Side-chain substitutions in a minibinder for a protein-tyrosine phosphatase

A loop phenylalanine, flanked by a leucine and a pair of prolines, marks the site studied here on the target, a protein-tyrosine phosphatase from Microbotryomycetes. The binder is a 76-residue miniprotein that meets it with two strands and two helices. Every structure and outcome below is a model's prediction, not an experimental result.

Target sequence: MATLVDSLVARRDTQGVLFPPLNFAMVVPGVYRSGHPNKGNFPFLDTLNLKSIMYLSTDNYRHDTYTWARQKGLKIVHLRLDISKDPAVEVDSEMIRKAIEVVLDSRNLPILIHDNKGRIVPSIISAILRLMCDWTLDAALAEYRKFFPSTEDWVHDDPAEIEKGAKKKKDKERIADLRLIEWFDLGAIEYAPEHAPSWLER

Starting binder: QKKPDAYEFNGFRVPGQDSILGLKIAIEIFKKQLEEAKSSPDAGSPYIQEEIENIEETIEELEYKLKELEKEAAAQ

In silico complex, binder last:
């Protein structure tokens, strides 16, 4: 007996249905962002005609995604950017600048930038790209927050309940990311004007 | 919020990532992919185990998003 979900995603319907990776979005034309793809996402990613894929994590690239990217002939950029669990520890701004400089070269586009969950690093980069496009700070920070849970973040439960396997219910906001976005030195970003993406110019 | 249950992207239909129904569809499809990976004759291999873990992490994040959207809907 088919479930309600099975009825809505009938075999005929699923042939035309594709599944993006976690927290996927287009930031600007030719620049996409997400969490780490899995095998089920590859048909969707194939439709983007990517030239490059960028992984922003100290973790090794997962085998299925690395193999898929190689088979598709993508330029693979792996920036081993460390993210602290402490929300007050700032991400290395030099690594963020390097990532942005790759994105600002139209020869690398279309590009997918991703980390594991598609919340922290892709959102920082998206916000800084908005600042480069003359968005207000408030609008750029709203872009950063777009993929985080609502104001009801995870919190630490009673330690005794944690020992019984209870999950964290609320995380603290990563204030270091907000400060990084606010104070990012846009003037230090270098790119070749002849290869600048069209959305960067007036 | 009036987020679509599905939308078109590059000529293909995509489940809405900010819709209760869209998330339920995506979760069900990934659960089927998880079952296929676990049932593989090669399920013991390190990279099939890695694939399983990757799919499990995706389902967990989608279920978290679904829980948040259901909580928001109940607060209306």
């Amino acid at each position: 007996m088919a479930t309600l979900v099975d009825s809505l995603v009938a075999r005929r319907d699923t042939q035309g249905v594709l599944f993006p990776p976690l927290n996927f979005a287009m930031v600007v034309p030719g620049v996409y962002r997400s969490g780490h793809p899995n095998k089920g996402n590859f048909p969707f990613l194939d439709t983007l005609n990517l030239k490059s894929i960028m992984y922003l994590s100290t973790d090794n690239y997962r085998h299925d995604t690395y193999t898929w990217a190689r088979q598709k002939g993508l330029k693979i950029v792996h920036l081993r950017l460390d993210i602290s669990k402490d929300p007050a520890v700032e991400v290395d701004s030099e690594m963020i600048r390097k990532a942005i400089e790759v994105v600002l070269d139209s020869r690398n586009l279309p590009i997918l930038i991703h980390d594991n969950k598609g919340r922290i690093v892709p959102s920082i980069i998206s916000a800084i790209l908005r600042l480069m496009c003359d968005w207000t700070l408030d609008a750029a920070l709203a872009e950063y927050r777009k993929f985080f849970p609502s104001t009801e973040d995870w919190v630490h439960d009673d330690p005794a309940e944690i020992e019984k396997g209870a999950k964290k219910k609320k995380d603290k906001e990563r204030i270091a990311d907000l400060r990084l976005i606010e104070w990012f030195d846009l003037g230090a970003i270098e790119y070749a004007p002849e290869h600048a993406p069209s959305w960067l110019e007036r | 919020q009036k987020k679509p249950d599905a939308y078109e992207f590059n000529g293909f239909r995509v489940p809405g990532q900010d819709s209760i129904l869209g998330l339920k569809i995506a979760i069900e499809i990934f659960k089927k992919q998880l079952e296929e990976a676990k049932s593989s004759p090669d399920a013991g291999s390190p990279y099939i185990q890695e694939e399983i873990e990757n799919i499990e992490e995706t389902i967990e994040e989608l279920e978290y998003k679904l829980k948040e959207l259901e909580k928001e809907a109940a607060a209306q």

Substitutions are always in the binder. Each mutant is made from and compared with the current lead, initially the starting design.

1. Is Y64A predicted to gain or lose affinity compared with the current lead? Result: It loses predicted affinity and is set aside. In helix 2, the tyrosine rests against target R119 and P149, whereas alanine makes no lasting contact. Hydrogen bonds from binder Q17 to the target P21 backbone and from binder K65 to target N23 also disappear. These losses may contribute, though their separate costs are unknown.

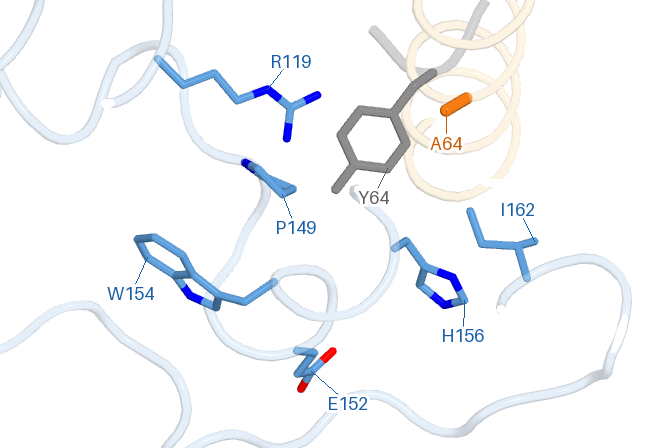
Y64A, with the old side chain gray, the new one orange, and target residues including R119 and P149 blue. Dashes in these pictures mark polar contacts in a single prediction; the description keeps to bonds found in a majority of the models.

2. Following F12I+Y64S, how does modelled binding compare with the current lead? Result: It is predicted to be comparable, and the lead stays. In strand 2, isoleucine covers target L18 and T47 as phenylalanine does. Serine gives up the same contacts as alanine at binder position 64, so losing them is not always costly. Either isoleucine compensates or serine is better tolerated; the contacts do not say which.

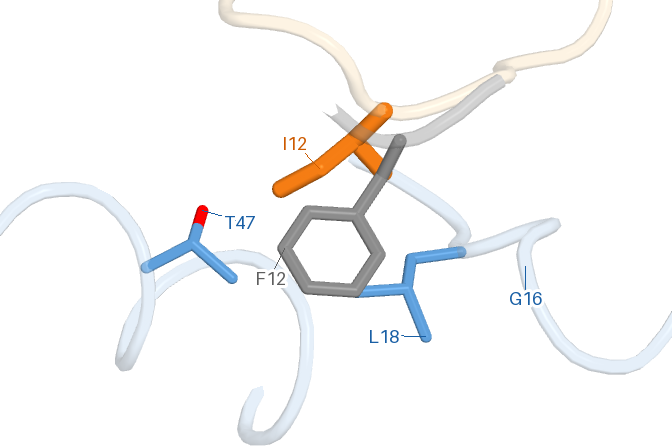
F12I beside target G16, L18 and T47.

3. Would F12L+R13K+E57D hurt the binder's predicted grip? Result: Yes, binding is expected to weaken, so the lead is unchanged. Leucine preserves the contacts with target L18 and T47. Lysine keeps the backbone pairing with target L18 but loses that with G16, along with the V17 contact. In helix 2, aspartate, shorter than glutamate, no longer forms the salt bridge to target R62. Either loss could matter.

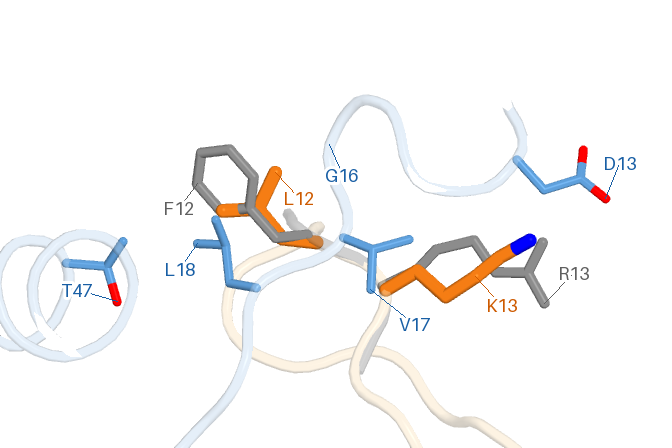
R13K and F12L with target G16, V17, L18 and T47.

4. Does F9N+L21R gain or lose computed affinity? Result: It loses a great deal in the model and is discarded. The strand 1 phenylalanine sits against target F24, F44 and L48; asparagine exchanges this nonpolar packing for a hydrogen bond to target T47. In helix 1, the new arginine reaches target V5 and forms a salt bridge with D6. Uncovering the hydrophobic patch is the likelier cause, although neither substitution is tested alone.

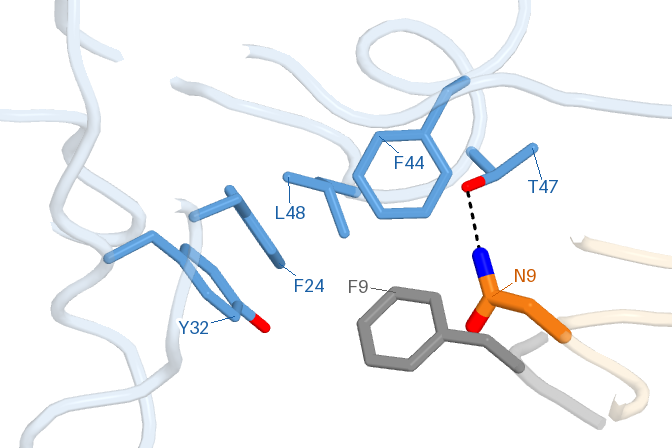
F9N among target F24, F44, T47 and L48.

5. After N10Q+R13D+Y64Q, how is the binder expected to compare with the current lead? Result: Predicted binding is far worse, and the lead stands. Glutamine in the loop between the strands loses the hydrogen bond to the target T47 backbone, and glutamine at binder position 64 leaves target R119 and P149. Aspartate retains the strand pairing and gains a salt bridge to target R11, but loses V17. Binder F9 and Q17 also lose their hold on target F24. A new salt bridge evidently does not guarantee improvement.

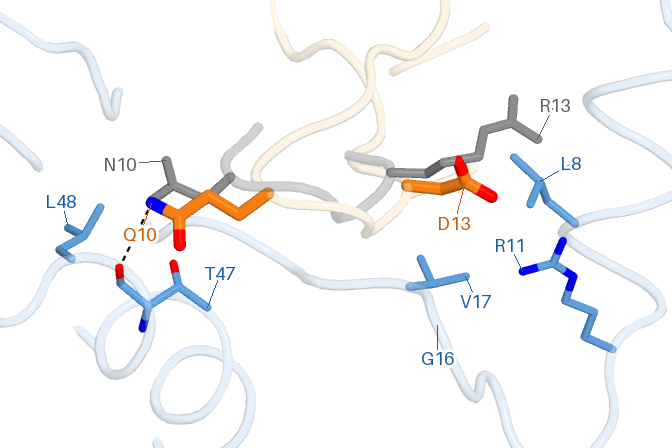
R13D and N10Q with target R11, G16, V17 and T47.

6. Would V14M+Q17A+N54T loosen the modelled hold on the target? Result: Yes, predicted binding weakens sharply, and none is kept. Methionine in strand 2 adds target L18 to valine's contacts with P20 and F44. Alanine cannot reproduce the loop glutamine's hydrogen bonds to the target backbone at P21 and F24. In helix 2, threonine holds target R62 but loses P37 and N38. The lost polar contacts plausibly outweigh the added packing.

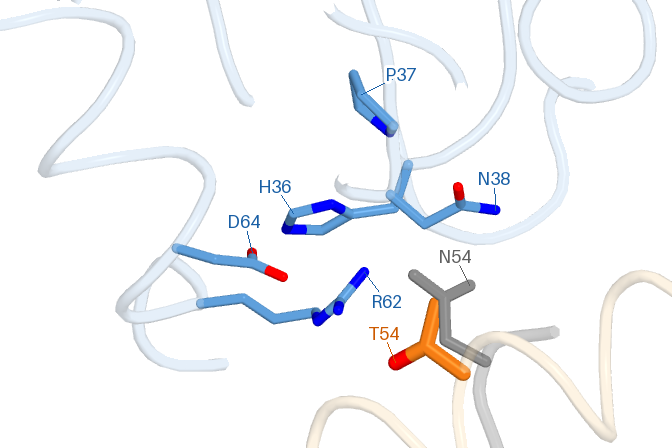
N54T near target P37, N38 and R62.

7. Is I25V+K32R+E36D expected to gain or lose affinity? Result: It gains predicted affinity and becomes the current lead. All three substitutions lie in helix 1. Valine settles against target V5 and L8, which isoleucine only grazes, and binder L21 now reaches target V5. Arginine comes near the like-charged target R12, while binder position 36 has no stable partner before or after. A closer nonpolar fit may explain the gain, but no substitution is isolated.

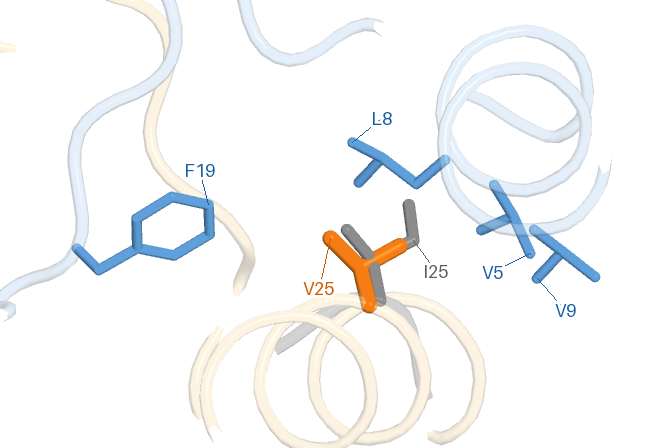
I25V beside target V5, L8, V9 and F19.

8. With R13P+L62K, how does computed binding compare with the current lead? Result: It is predicted to be much worse, and the mutant is dropped. Proline touches target L4 but loses arginine's hydrogen bonds to the target backbone at Q15, G16 and L18, plus its V17 contact. Having no backbone NH, proline generally suits strand pairing poorly. In helix 2, lysine gives up leucine's contact with target L22, and the binder shifts, so both substitutions may contribute.

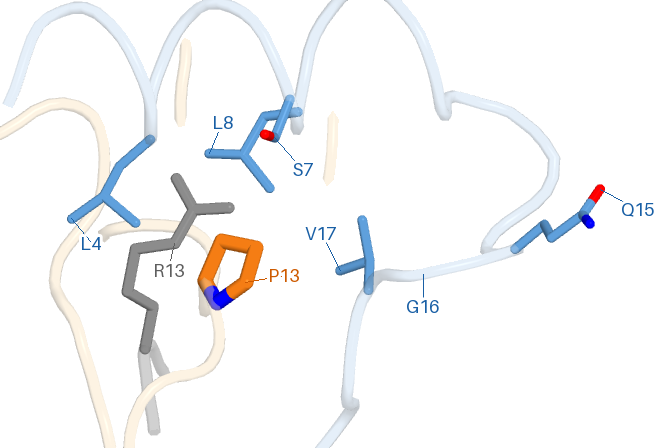
R13P with target L4, Q15, G16 and V17.

9. Would A26Q hurt the predicted grip? Result: No, it improves modelled binding and is carried forward. The helix 1 alanine scarcely reaches target F19, whereas the longer glutamine lies against L22. The binder repositions: its L21, V25 and I29 meet target L8, F19 and N38, respectively, while some contacts with target V5 and the T47 backbone lapse. This substitution earns the credit alone, though the benefit may come through the overall rearrangement.

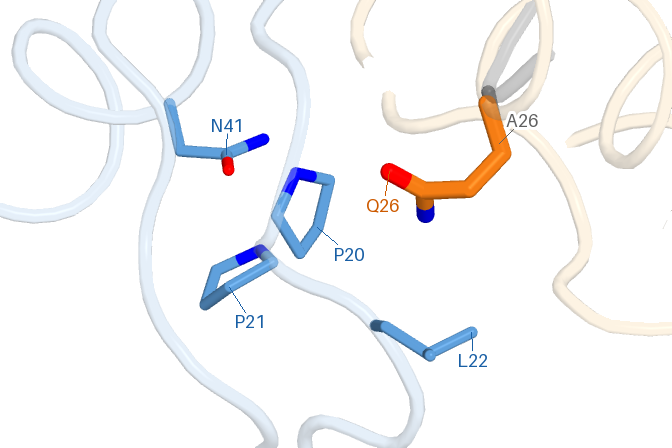
A26Q near target P20, P21, L22 and N41, with the old binder laid onto the new pose.

10. Does R13H+E28Q gain or lose modelled affinity? Result: Predicted affinity falls steeply, so the lead stays. Histidine keeps the backbone pairing with target G16 and L18 and adds contact with V17. In helix 1, glutamine sits more firmly against target V5 than glutamate does. Elsewhere, binder F30 leaves target N38, and binder Q33 loses hydrogen bonds to target K39 and D64. These losses may matter, since the local contacts do not explain the drop.

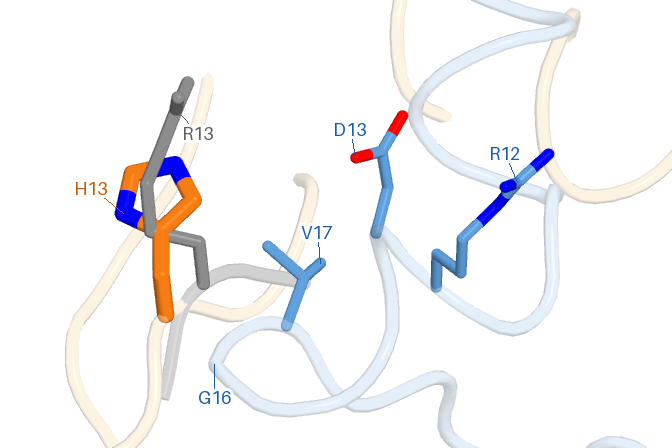
R13H beside target R12, D13, G16 and V17.

11. Following A6F+E50K, how does predicted binding compare with the current lead? Result: It is better in the model, and both substitutions join the lead. Phenylalanine in strand 1 reaches target V17, where alanine has no partner. In helix 2, lysine stays against target D59 and removes a pairing of like charges, although hydrogen bonds to target N60 are lost. Added nonpolar contact and relief of repulsion are both plausible causes.

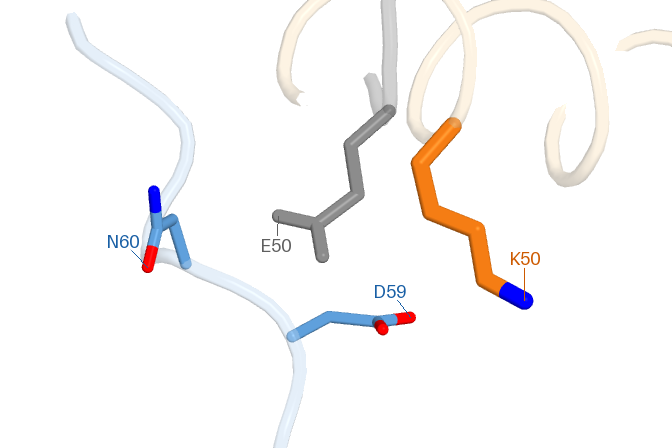
E50K with target D59 and N60.

12. Would F6L+E51Q weaken the computed hold on the target? Result: No, binding is expected to hold steady, and the lead is retained. Leucine still touches target V17, and glutamine in helix 2 lies against target R62 as glutamate does. Contacts elsewhere are both gained and lost. This suggests that neither an aromatic ring at binder position 6 nor a negative charge at 51 is essential.

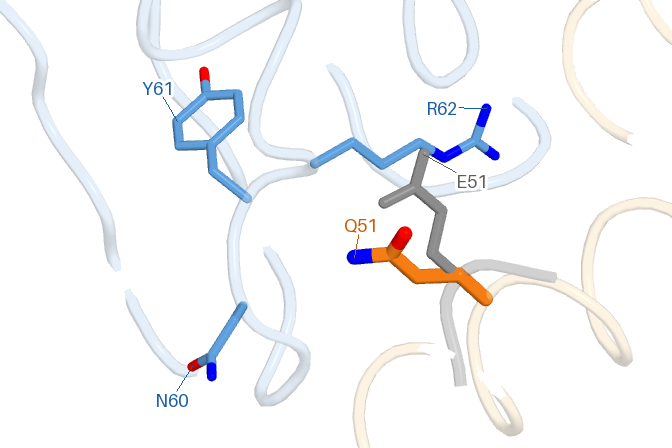
E51Q near target N60, Y61 and R62.

13. Is P15Y+Y47T predicted to gain or lose affinity? Result: It loses computed affinity and is not kept. In strand 2, tyrosine retains proline's contacts with target V17 and F19, adding L8 and a backbone hydrogen bond with L18. In helix 2, threonine replaces packing against target N60 with a hydrogen bond. However, the binder moves, pulling its F6 off target V17 and its F9 off target F24 and F44, which may outweigh the local gains.

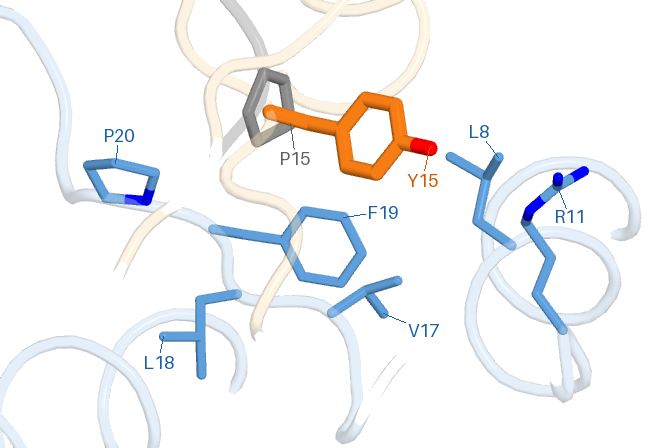
P15Y among target L8, V17, L18 and F19.

14. After L21M, how does modelled binding compare with the current lead? Result: It is predicted to be similar, so leucine stays. This helix 1 leucine only brushes target M1, L4 and V5. Methionine makes firmer contact with target M1, but a chain terminus is often mobile and may offer little anchorage.

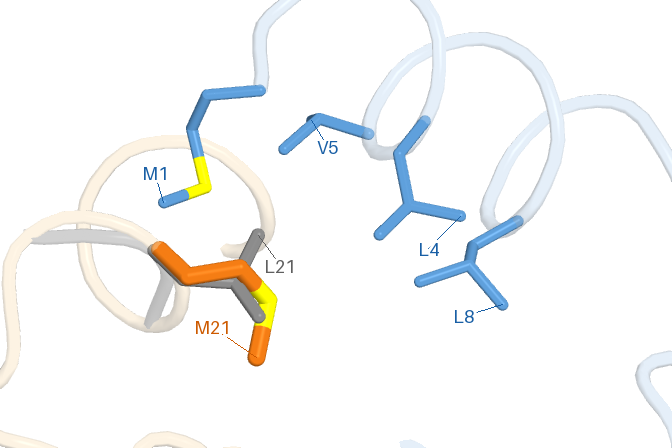
L21M beside target M1, L4, V5 and L8.

15. Would V14Y+T58W+Y64N hurt the expected grip? Result: Yes, predicted binding is far weaker, and the lead is unchanged. Tyrosine at binder position 14 keeps target P20 but loses F44. In helix 2, tryptophan presses against target N116 and K117, where threonine only skims L22 and K117, and asparagine loses the contacts that binder Y64 now makes with target K167 and K170. The binder shifts, and its helix 1 loses contacts with target L22 and N38, perhaps because the added bulk fits poorly.

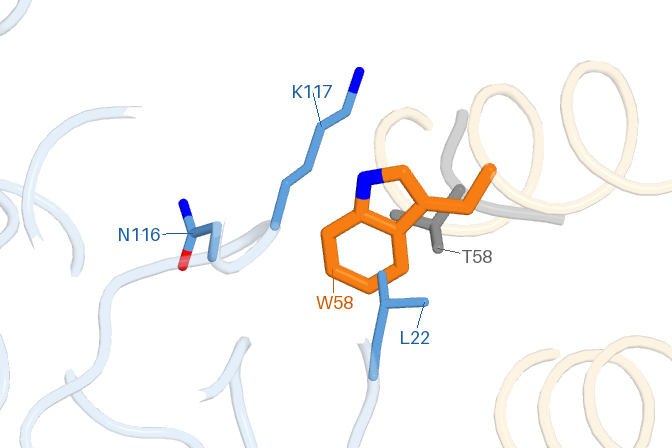
T58W with target L22, N116 and K117.

16. Does I29H+K71W gain or lose predicted affinity? Result: It loses affinity in the model and is set aside. Isoleucine in helix 1 spans target V9, F19 and N38, whereas the more polar histidine keeps only F19. The binder shifts, and its Q17 releases target N23. Position 71 in binder helix 2 has no persistent contact with either side chain, making I29H the likelier, though unproven, cause.

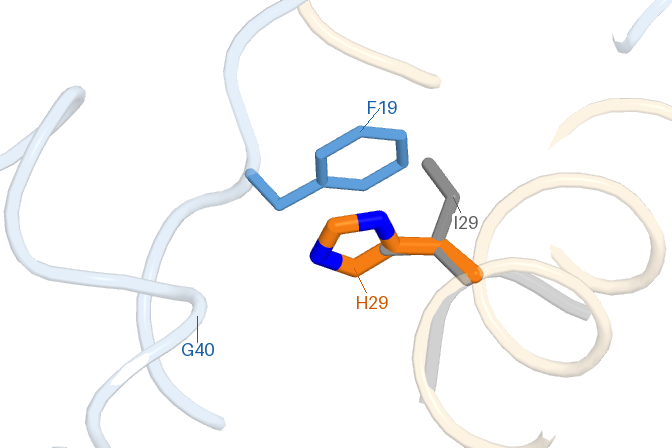
I29H near target F19 and G40, with the old binder laid onto the new pose.

The best design overall is mutant 11, which carries A6F+I25V+A26Q+K32R+E36D+E50K. It is predicted to bind far better than the starting design, and its interface is modelled with confidence.

Final binder: QKKPDFYEFNGFRVPGQDSILGLKVQIEIFKRQLEDAKSSPDAGSPYIQKEIENIEETIEELEYKLKELEKEAAAQ

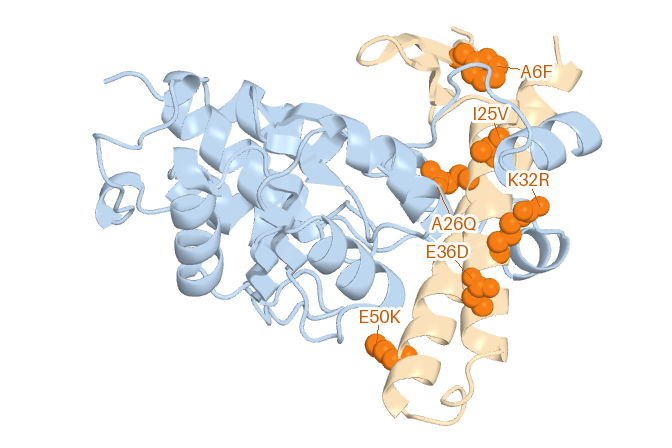
The final complex, with the target pale blue, the binder pale orange and side chains that differ from the start as orange spheres.

What does this target want from a binder? The predictions favor a strand whose backbone pairs with target G16 and L18, surrounded by nonpolar side chains. Binder F9 and V14 cover the patch formed by target P20, F24, F44 and L48, while binder P15 meets target V17 and F19. Binder positions 6 and 12 appear to accept aromatic or branched nonpolar residues. Arginine is the safest choice at position 13, since every mutant replacing it fares worse, though always alongside other substitutions.

In the binder's loop and helix 1, the favored design uses Q17 to hydrogen-bond to the target backbone, V25 and I29 to cover target F19, and Q26 to reach target L22. Charges are largely complementary: binder R32 pairs with target D6, binder D36 with target K39, and binder E57 and E61 with the basic patch at target K117 and R119, while binder K50 lies beside target D59.

The predictions argue against alanine at binder position 64 and, less certainly because the substitutions come in groups, against polar residues at 9 and 29, proline at 13, and extra bulk at 14, 15 or 58. Above all, they favor new contacts that leave the strand pairing and hydrophobic patch intact.